# Mutating a nanobody against a GAF domain-containing protein

The target was a GAF domain-containing protein from Gammaproteobacteria: MSFDITPSSTISGDSSAELATLLKQAEAVLSSETDYIANAANLSSLIFNAVEDLNWVGFYFLREDELVLGPFQGQLACTRINLGEGVCGKAFKGSESLLVNDVLNFDGHIACDAASRSEIVVPFYTQHYSGVLDVDSPEKDRFTPELLSFFEGVVSLYLQRL

The starting nanobody, numbered sequentially along its chain: QVQLQESGGGLVQPGGSLRLSCIASGRILYHFIFGWFRQVPGKERTFVSGIGWMSPITYYVNSVKGRFTISRDRAKNTVYLQMNSLKPEDTAVYYCAAKDGIFQDEYWGQGTQVTVSS

Modelled complex:
């Protein structure tokens, strides 16, 4: 019996096979390193260079009561984000990934980079390190449920090395 | 790997309600998608509803929209299907499933019978 989800519209560009290959590349990048900063830096670079039409990829880490900028690729970003504010803060506080097709329609959006139009945020929580992976595109509707699953897979692999 | 166990099926009158539970054990990854399928004897399993493990995105077949609600409680490793306003045509064996959509691994429970009849 096959698990088929029928009501999906797919943005062209990233196939399931290409994403699976990229996830294996991420696994390989992580295989020889255990430092959480080094791995976040390399994952940000891998994603930024392999996935088209992105303008920012990076991590924020929880420090006390706020998300603090970690490794990233792209233009300068907000250094601190309050929990519950912006896409990152809301994803973290809500304990769920967010896929935002148009950030101009997102209540409470924080415009750290005015070029960003769509965004995915994947939160993560461990005993030692918590935070988010944040991925931005200058195009509306750039992200699909399949891309969200890919980024969630990247976070899963990252957490295995922590 | 992942093991799934359904519960909550039974006999109910038309218009009634049931809540199905699916307890997952093993290594559950953030990108997994969980779903409910149902099967009437002599027919293929058909999709009912789906939900992401970390993602809040939900999916429903049109015939159950507004009547069924899928949810999950990650602390209990459990996925639920709340079934309201049940109709005789909802009678089936309901299966819980999980899918690694990137690597295409699928995991299935053994099913739970739901019977809607007077």
């Amino acid at each position: 019996m096959s698990f088929d989800i029928t009501p999906s519209s797919t943005i062209s560009g990233d196939s399931s096979a290409e994403l699976a290959t990229l996830l294996k590349q991420a696994e390989a990048v992580l295989s020889s390193e255990t430092d959480y900063i080094a791995n976040a830096a390399n994952l940000s670079s891998l994603i930024f260079n392999a996935v088209e039409d992105l303008n920012w990829v990076g991590f924020y880490f929880l420090r006390e009561d706020e998300l603090v900028l970690g490794p990233f690729q792209g233009q300068l970003a907000c250094t601190r984000i309050n929990l519950g504010e912006g896409v990152c803060g809301k994803a973290f506080k809500g304990s769920e990934s967010l896929l935002v097709n148009d950030v101009l329609n997102f209540d409470g959006h924080i415009a750290c980079d005015a070029a960003s139009r769509s965004e995915i945020v994947v939160p993560f929580y461990t005993q030692h390190y918590s935070g988010v992976l944040d991925v931005d595109s200058p195009e509306k509707d750039r992200f699909t449920p399949e891309l969200l699953s890919f980024f969630e897979g990247v976070v899963s692999l990252y957490l295995q090395r922590l | 790997q992942v093991q799934l166990q359904e519960s909550g099926g039974g006999l109910v009158q038309p218009g009634g309600s049931l809540r199905l539970s699916c307890i997952a054990s093993g290594r559950i990854l953030y990108h997994f998608i969980f779903g409910w399928f149902r099967q009437v004897p002599g027919k293929e399993r058909t999709f009912v509803s789906g939900i992401g493990w970390m993602s809040p995105i939900t999916y429903y077949v049109n015939s159950v929209k507004g009547r069924f609600t899928i949810s999950r409680d990650r602390a209990k490793n459990t996925v639920y299907l709340q079934m309201n306003s049940l109709k005789p045509e909802d009678t089936a064996v309901y299966y819980c499933a999980a899918k690694d959509g990137i690597f295409q691994d699928e995991y299935w429970g053994q099913g739970t019978q739901v019977t809607v009849s007077s």

Every structure and binding effect described here was predicted by computation, not measured.

## Trial 1: phenylalanine in place of Tyr59

The binder's Tyr59, in CDR2, rested against target Ile5. Removing its hydroxyl was expected to reduce affinity sharply. No reliable binding pose emerged, and the old contact did not explain so large an effect.

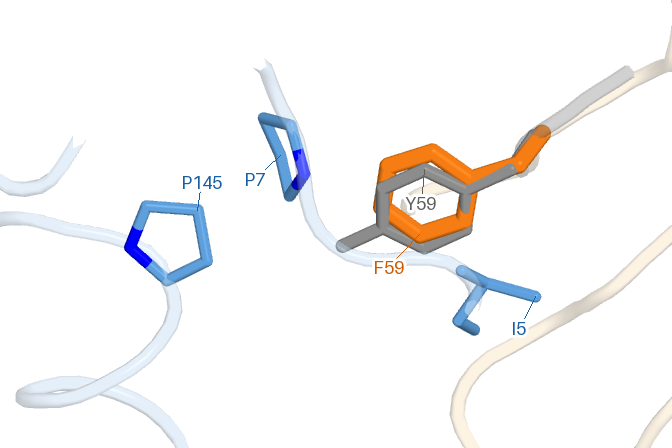
Phenylalanine (orange) in place of Tyr59 (gray), with target Ile5, Pro7 and Pro145 (blue). Each close-up shows one of several predicted models, with close polar atoms joined by dashes; the text follows the consensus of the predictions, so the two can differ.

## Trial 2: arginine in place of Tyr30, tryptophan in place of Tyr59, glutamine in place of Phe103

In CDR1, Tyr30 lay against target Phe124, Glu152, Val155 and Leu159, its backbone hydrogen-bonded to Ser156. Tyr59 met target Ile5, and CDR3's Phe103 met target Leu23 and Lys24. Together, the mutations were expected to reduce affinity greatly. The nanobody's placement became uncertain, perhaps because polar side chains suited two largely hydrophobic patches poorly.

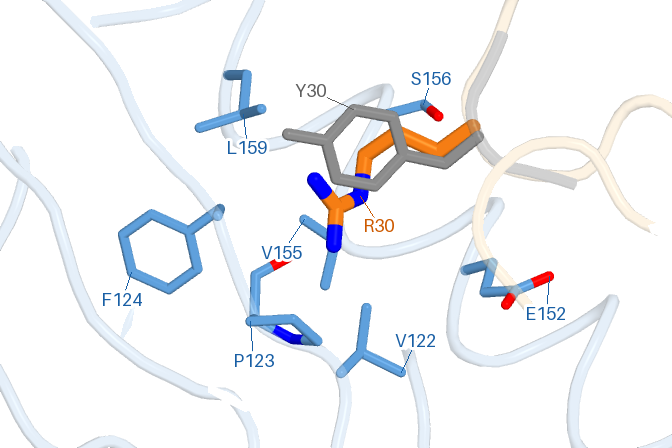
Arginine in place of Tyr30, overlaid on the earlier pose, with target Phe124, Glu152 and Val155.

## Trial 3: tryptophan in place of Tyr30, valine in place of Pro56, leucine in place of Lys99

Besides Tyr30, this trial changed CDR2's Pro56, which touched target Glu96, and CDR3's Lys99, which hydrogen-bonded to the backbone of target Phe3. A large reduction in affinity was expected. The complex could not be modelled confidently; tryptophan's bulk or the loss of lysine's bond may have contributed.

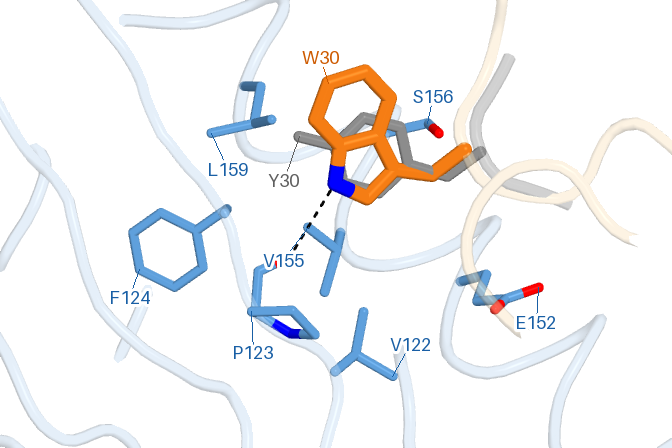
Tryptophan in place of Tyr30, with target Phe124, Val155 and Leu159.

## Trial 4: serine in place of Leu29, leucine in place of Tyr30

Both CDR1 residues contacted target Ser156. Shrinking them was expected to reduce affinity severely. No dependable pose remained, possibly because the smaller side chains covered too little of the target helix.

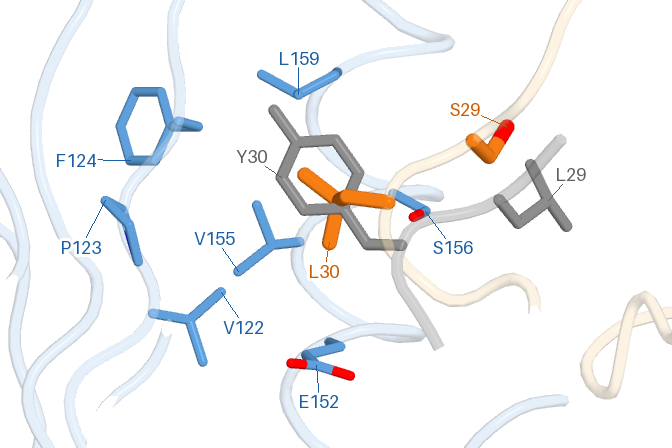
Serine and leucine in place of Leu29 and Tyr30, with target Val155 and Ser156.

## Trial 5: tyrosine in place of Ala97

Ala97, at the base of CDR3, touched target Phe3. The mutation was expected to leave affinity about unchanged and was not kept. Tyrosine met the same phenylalanine and the binder's Phe103 reached target Ala20, apparently without net benefit.

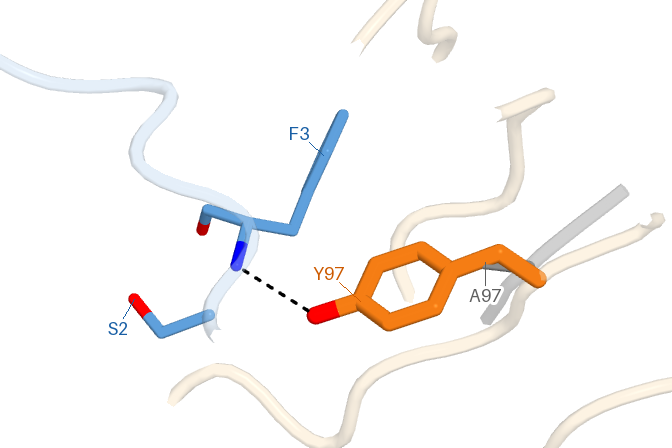
Tyrosine in place of Ala97, with target Ser2 and Phe3.

## Trial 6: alanine in place of Ser55

The backbone of Ser55, in CDR2, hydrogen-bonded to target Glu152. Alanine was expected to reduce affinity. It only grazed target Ser97, Leu148 and Glu152, while the binder's Met54 traded target Glu96 for Pro123. Since alanine has the same backbone, the missing bond suggested a shifted loop.

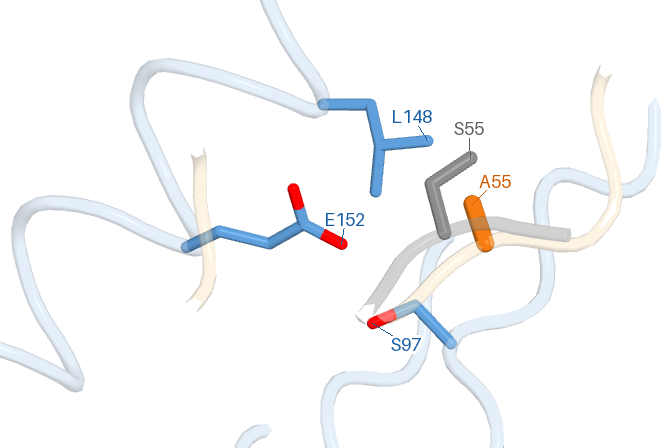
Alanine in place of Ser55, with target Ser97, Leu148 and Glu152.

## Trial 7: tyrosine in place of Arg27, tryptophan in place of Tyr30, arginine in place of Ala98

In CDR1, Arg27 touched target Gln160 and Tyr30 covered its hydrophobic patch; CDR3's Ala98 brushed target Phe3. The combination was expected to reduce affinity greatly. Its pose was unresolved, and although tryptophan again fell under suspicion, its effect was not isolated.

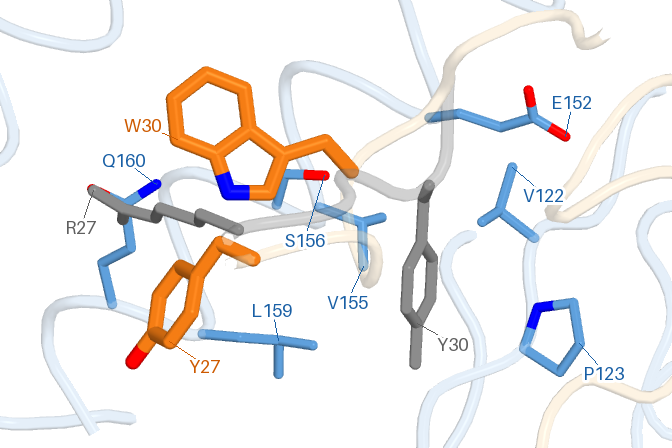
Tyrosine and tryptophan in place of Arg27 and Tyr30, overlaid on the earlier pose, with target Leu159 and Gln160.

## Trial 8: glutamine in place of Ile102, tyrosine in place of Phe103

These CDR3 residues together covered target Ala20, Leu23, Lys24 and Phe150. Much lower affinity was expected, leaving the starting nanobody as the best design so far. No convincing pose formed, perhaps because burying an amide and a hydroxyl on this greasy surface was costly.

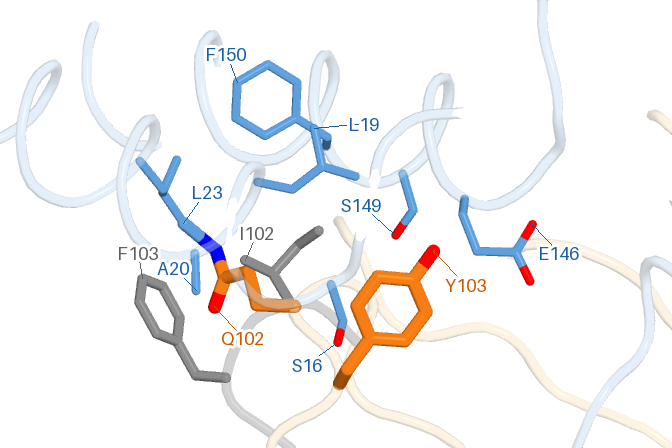
Glutamine and tyrosine in place of Ile102 and Phe103, with target Ala20, Leu23 and Phe150.

## Trial 9: arginine in place of Gly52

Gly52, in CDR2, had no lasting contact with the target. Arginine was expected to enhance affinity greatly and was carried forward.

The new side chain formed a salt bridge with target Glu152, hydrogen-bonded to Ser149 and the backbone of Pro145, and lay against Leu148. Its length and multiple hydrogen-bond donors probably let it engage a helix that glycine could not reach. Elsewhere, the binder's Tyr30 gained target Val122, Phe103 gained target Ala20, and Ser55 exchanged its bond to target Glu152 for contact with Ser97.

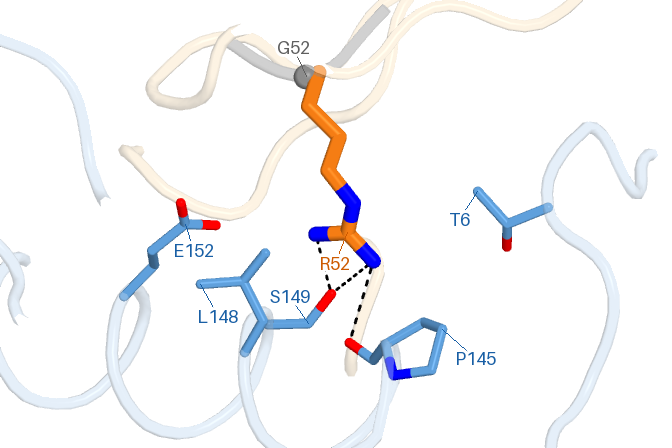
Arginine in place of Gly52, with target Pro145, Leu148, Ser149 and Glu152.

## Trial 10: valine in place of Ile102, glycine in place of Gln104

In CDR3, Ile102 now touched target Ala20, Leu23, Ser149 and Phe150, while Gln104 skimmed target Ser16. The pair was expected to enhance affinity, and both joined the best design so far. Valine kept all those contacts except Phe150, and glycine made no steady ones. The contacts did not explain the gain, though glycine's flexibility may have eased the loop's fit.

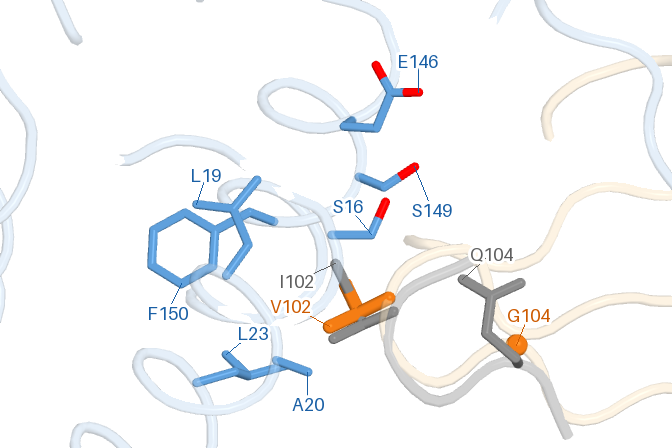
Valine and glycine in place of Ile102 and Gln104, with target Ser16, Ala20 and Leu23.

## Trial 11: alanine in place of Tyr30, tyrosine in place of Gly101, valine in place of Phe103

The binder's Tyr30 and Phe103 covered the patches around target Val155 and Leu23, and CDR3's Gly101 grazed target Ser149. These mutations were expected to reduce affinity steeply. The nanobody could not be placed reliably, plausibly because two contacting rings vanished at once.

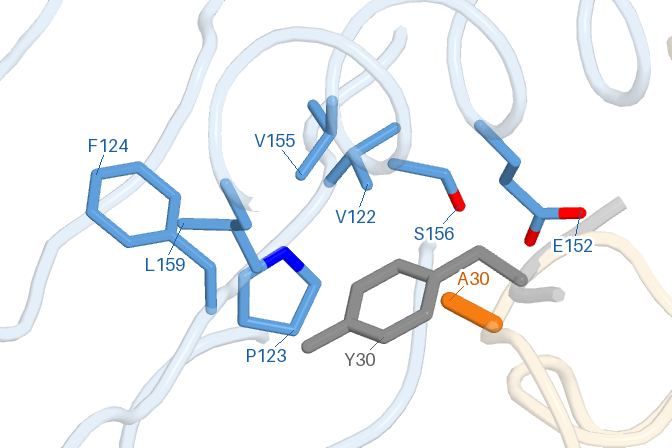
Alanine in place of Tyr30, with target Val122, Phe124 and Val155.

## Trial 12: asparagine in place of His31, glutamate in place of Gly101

His31, in CDR1, sat against target Ser149, Glu152 and Gly153; the binder's Gly101 scarcely reached that serine. Greatly reduced affinity was expected. Asparagine preserved histidine's contacts and glutamate pressed against Ser149, but the binder's Phe103 lost target Ala20, suggesting that CDR3 had been displaced.

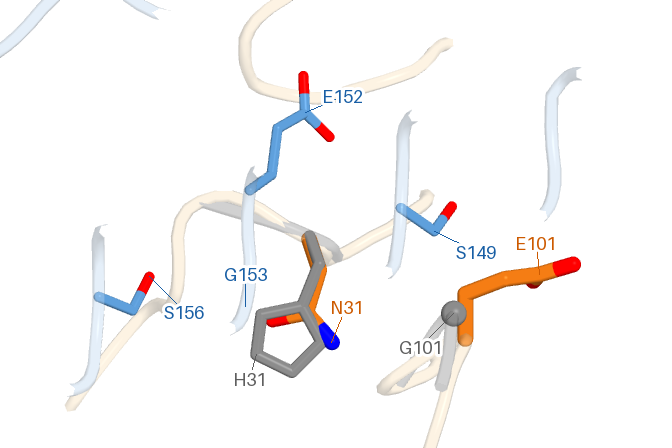
Asparagine and glutamate in place of His31 and Gly101, with target Ser149, Glu152 and Gly153.

## Trial 13: asparagine in place of His31, Pro56 and Ala97

The binder's His31 touched the target helix around Glu152, Pro56 touched target Glu96, and Ala97 touched target Phe3. The three asparagines were expected to enhance affinity, and all were kept.

Asn31 retained the helix contacts, Asn56 added a hydrogen bond to target Glu96, and Asn97 had no steady partner. The binder's Arg27 and Arg74 gained contact with target Gln160 and Ser95, while Arg52 lost target Leu148 and its salt bridge. The new hydrogen bond may have helped, but no mutation was tested alone.

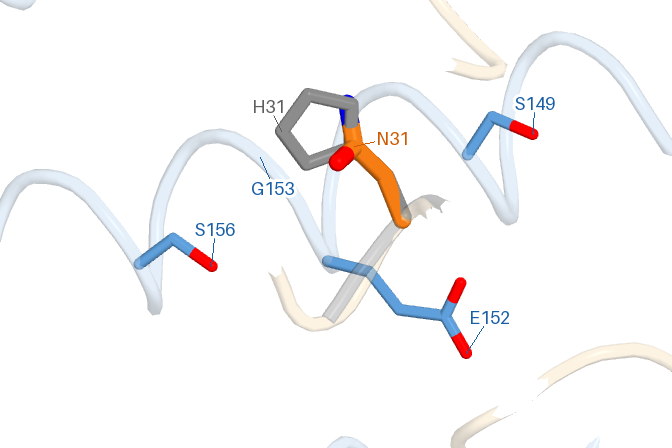
Asparagine in place of His31, with target Ser149, Glu152 and Gly153.

## Trial 14: arginine in place of Tyr30, tryptophan in place of Val102, leucine in place of Phe103

The binder's Tyr30 still covered target Val155 and its neighbors, while Val102 and Phe103 shared target Ala20 and Leu23. Replacing them was expected to reduce affinity drastically. No trustworthy pose emerged; buried charge or crowding by tryptophan could have been responsible.

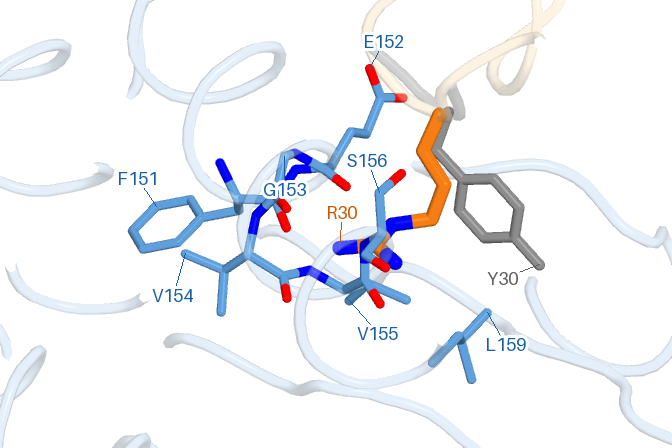
Arginine in place of Tyr30, overlaid on the earlier pose, with target Glu152, Val155 and Leu159.

## Trial 15: aspartate in place of Asn56

The binder's Asn56 hydrogen-bonded to target Glu96. This single mutation was expected to reduce affinity sharply. Aspartate put a negative charge beside the glutamate, and because it closely matches asparagine in shape, repulsion was the likely cause.

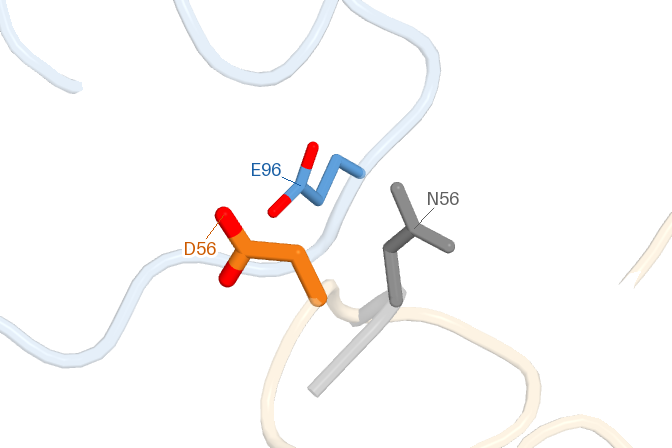
Aspartate in place of Asn56, with target Glu96.

## Trial 16: glutamate in place of Gly101

The binder's Gly101 lightly touched target Ser149. Glutamate alone was expected to reduce affinity greatly. It hydrogen-bonded to that serine, but the binder's Val102 and Phe103 both lost target Ala20. Disturbed packing probably outweighed the new bond, and this mutation may also have explained trial 12.

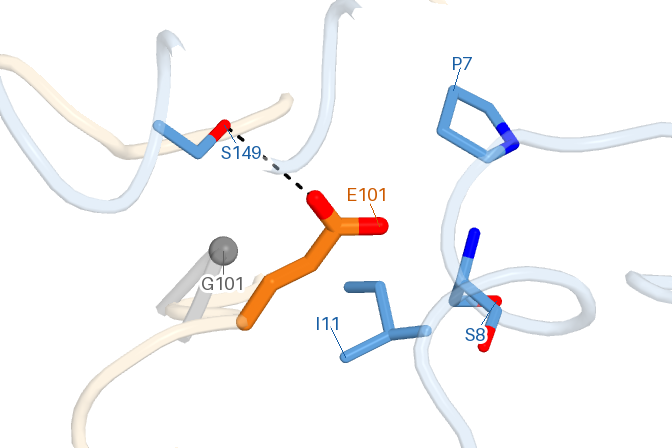
Glutamate in place of Gly101, with target Pro7, Ile11 and Ser149.

## Trial 17: leucine in place of Tyr30, arginine in place of Met54

Tyr30 spanned target Val122, Phe124, Val155 and Leu159, while CDR2's Met54 bonded backbone to backbone with target Ser97. The pair was expected to reduce affinity severely. The binding pose became uncertain, consistent with a need for tyrosine's ring, although arginine could have contributed.

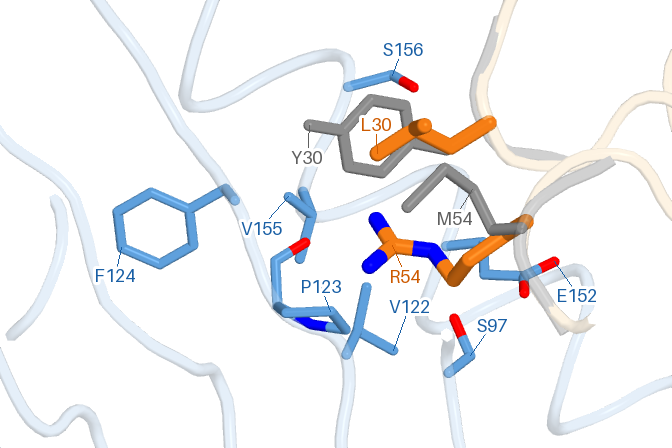
Leucine and arginine in place of Tyr30 and Met54, overlaid on the earlier pose, with target Ser97, Phe124 and Val155.

## What this target wants from a binder

The best design overall came from trial 13 and carried Asn31, Arg52, Asn56, Asn97, Val102 and Gly104. Together these were expected to enhance affinity greatly over the start, and the interface was modelled with confidence.

Its sequence: QVQLQESGGGLVQPGGSLRLSCIASGRILYNFIFGWFRQVPGKERTFVSGIRWMSNITYYVNSVKGRFTISRDRAKNTVYLQMNSLKPEDTAVYYCNAKDGVFGDEYWGQGTQVTVSS

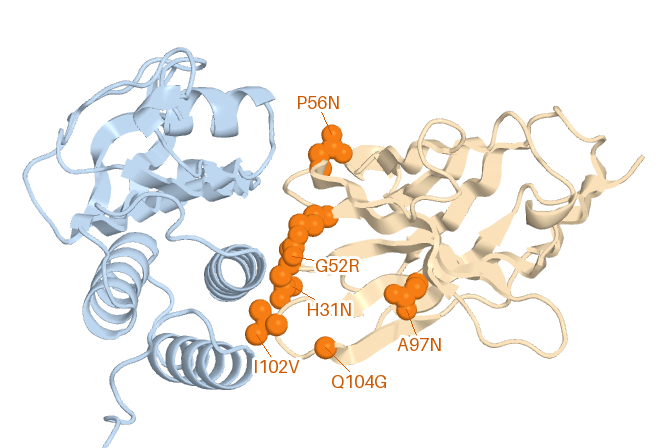
The final complex, with the target pale blue, the binder pale orange and mutated side chains as orange spheres.

The predictions favored two hydrophobic anchors: the binder's Tyr30 on target Val122, Phe124, Val155 and Leu159, and a compact aliphatic residue at 102 beside Phe103 on target Ala20 and Leu23. Every variant replacing either ring fared far worse, though always alongside other mutations.

Around these anchors, they favored hydrogen-bond donors and positive charge. Arginine at binder position 52, finally contacting target Pro145 and Ser149, gave the clearest gain. Target Glu96 was served by a neutral amide at binder position 56 and a salt bridge from framework Arg72.

The predictions argued against aspartate at binder position 56, glutamate in place of Gly101, and removing the hydroxyl of Ser55 or Tyr59.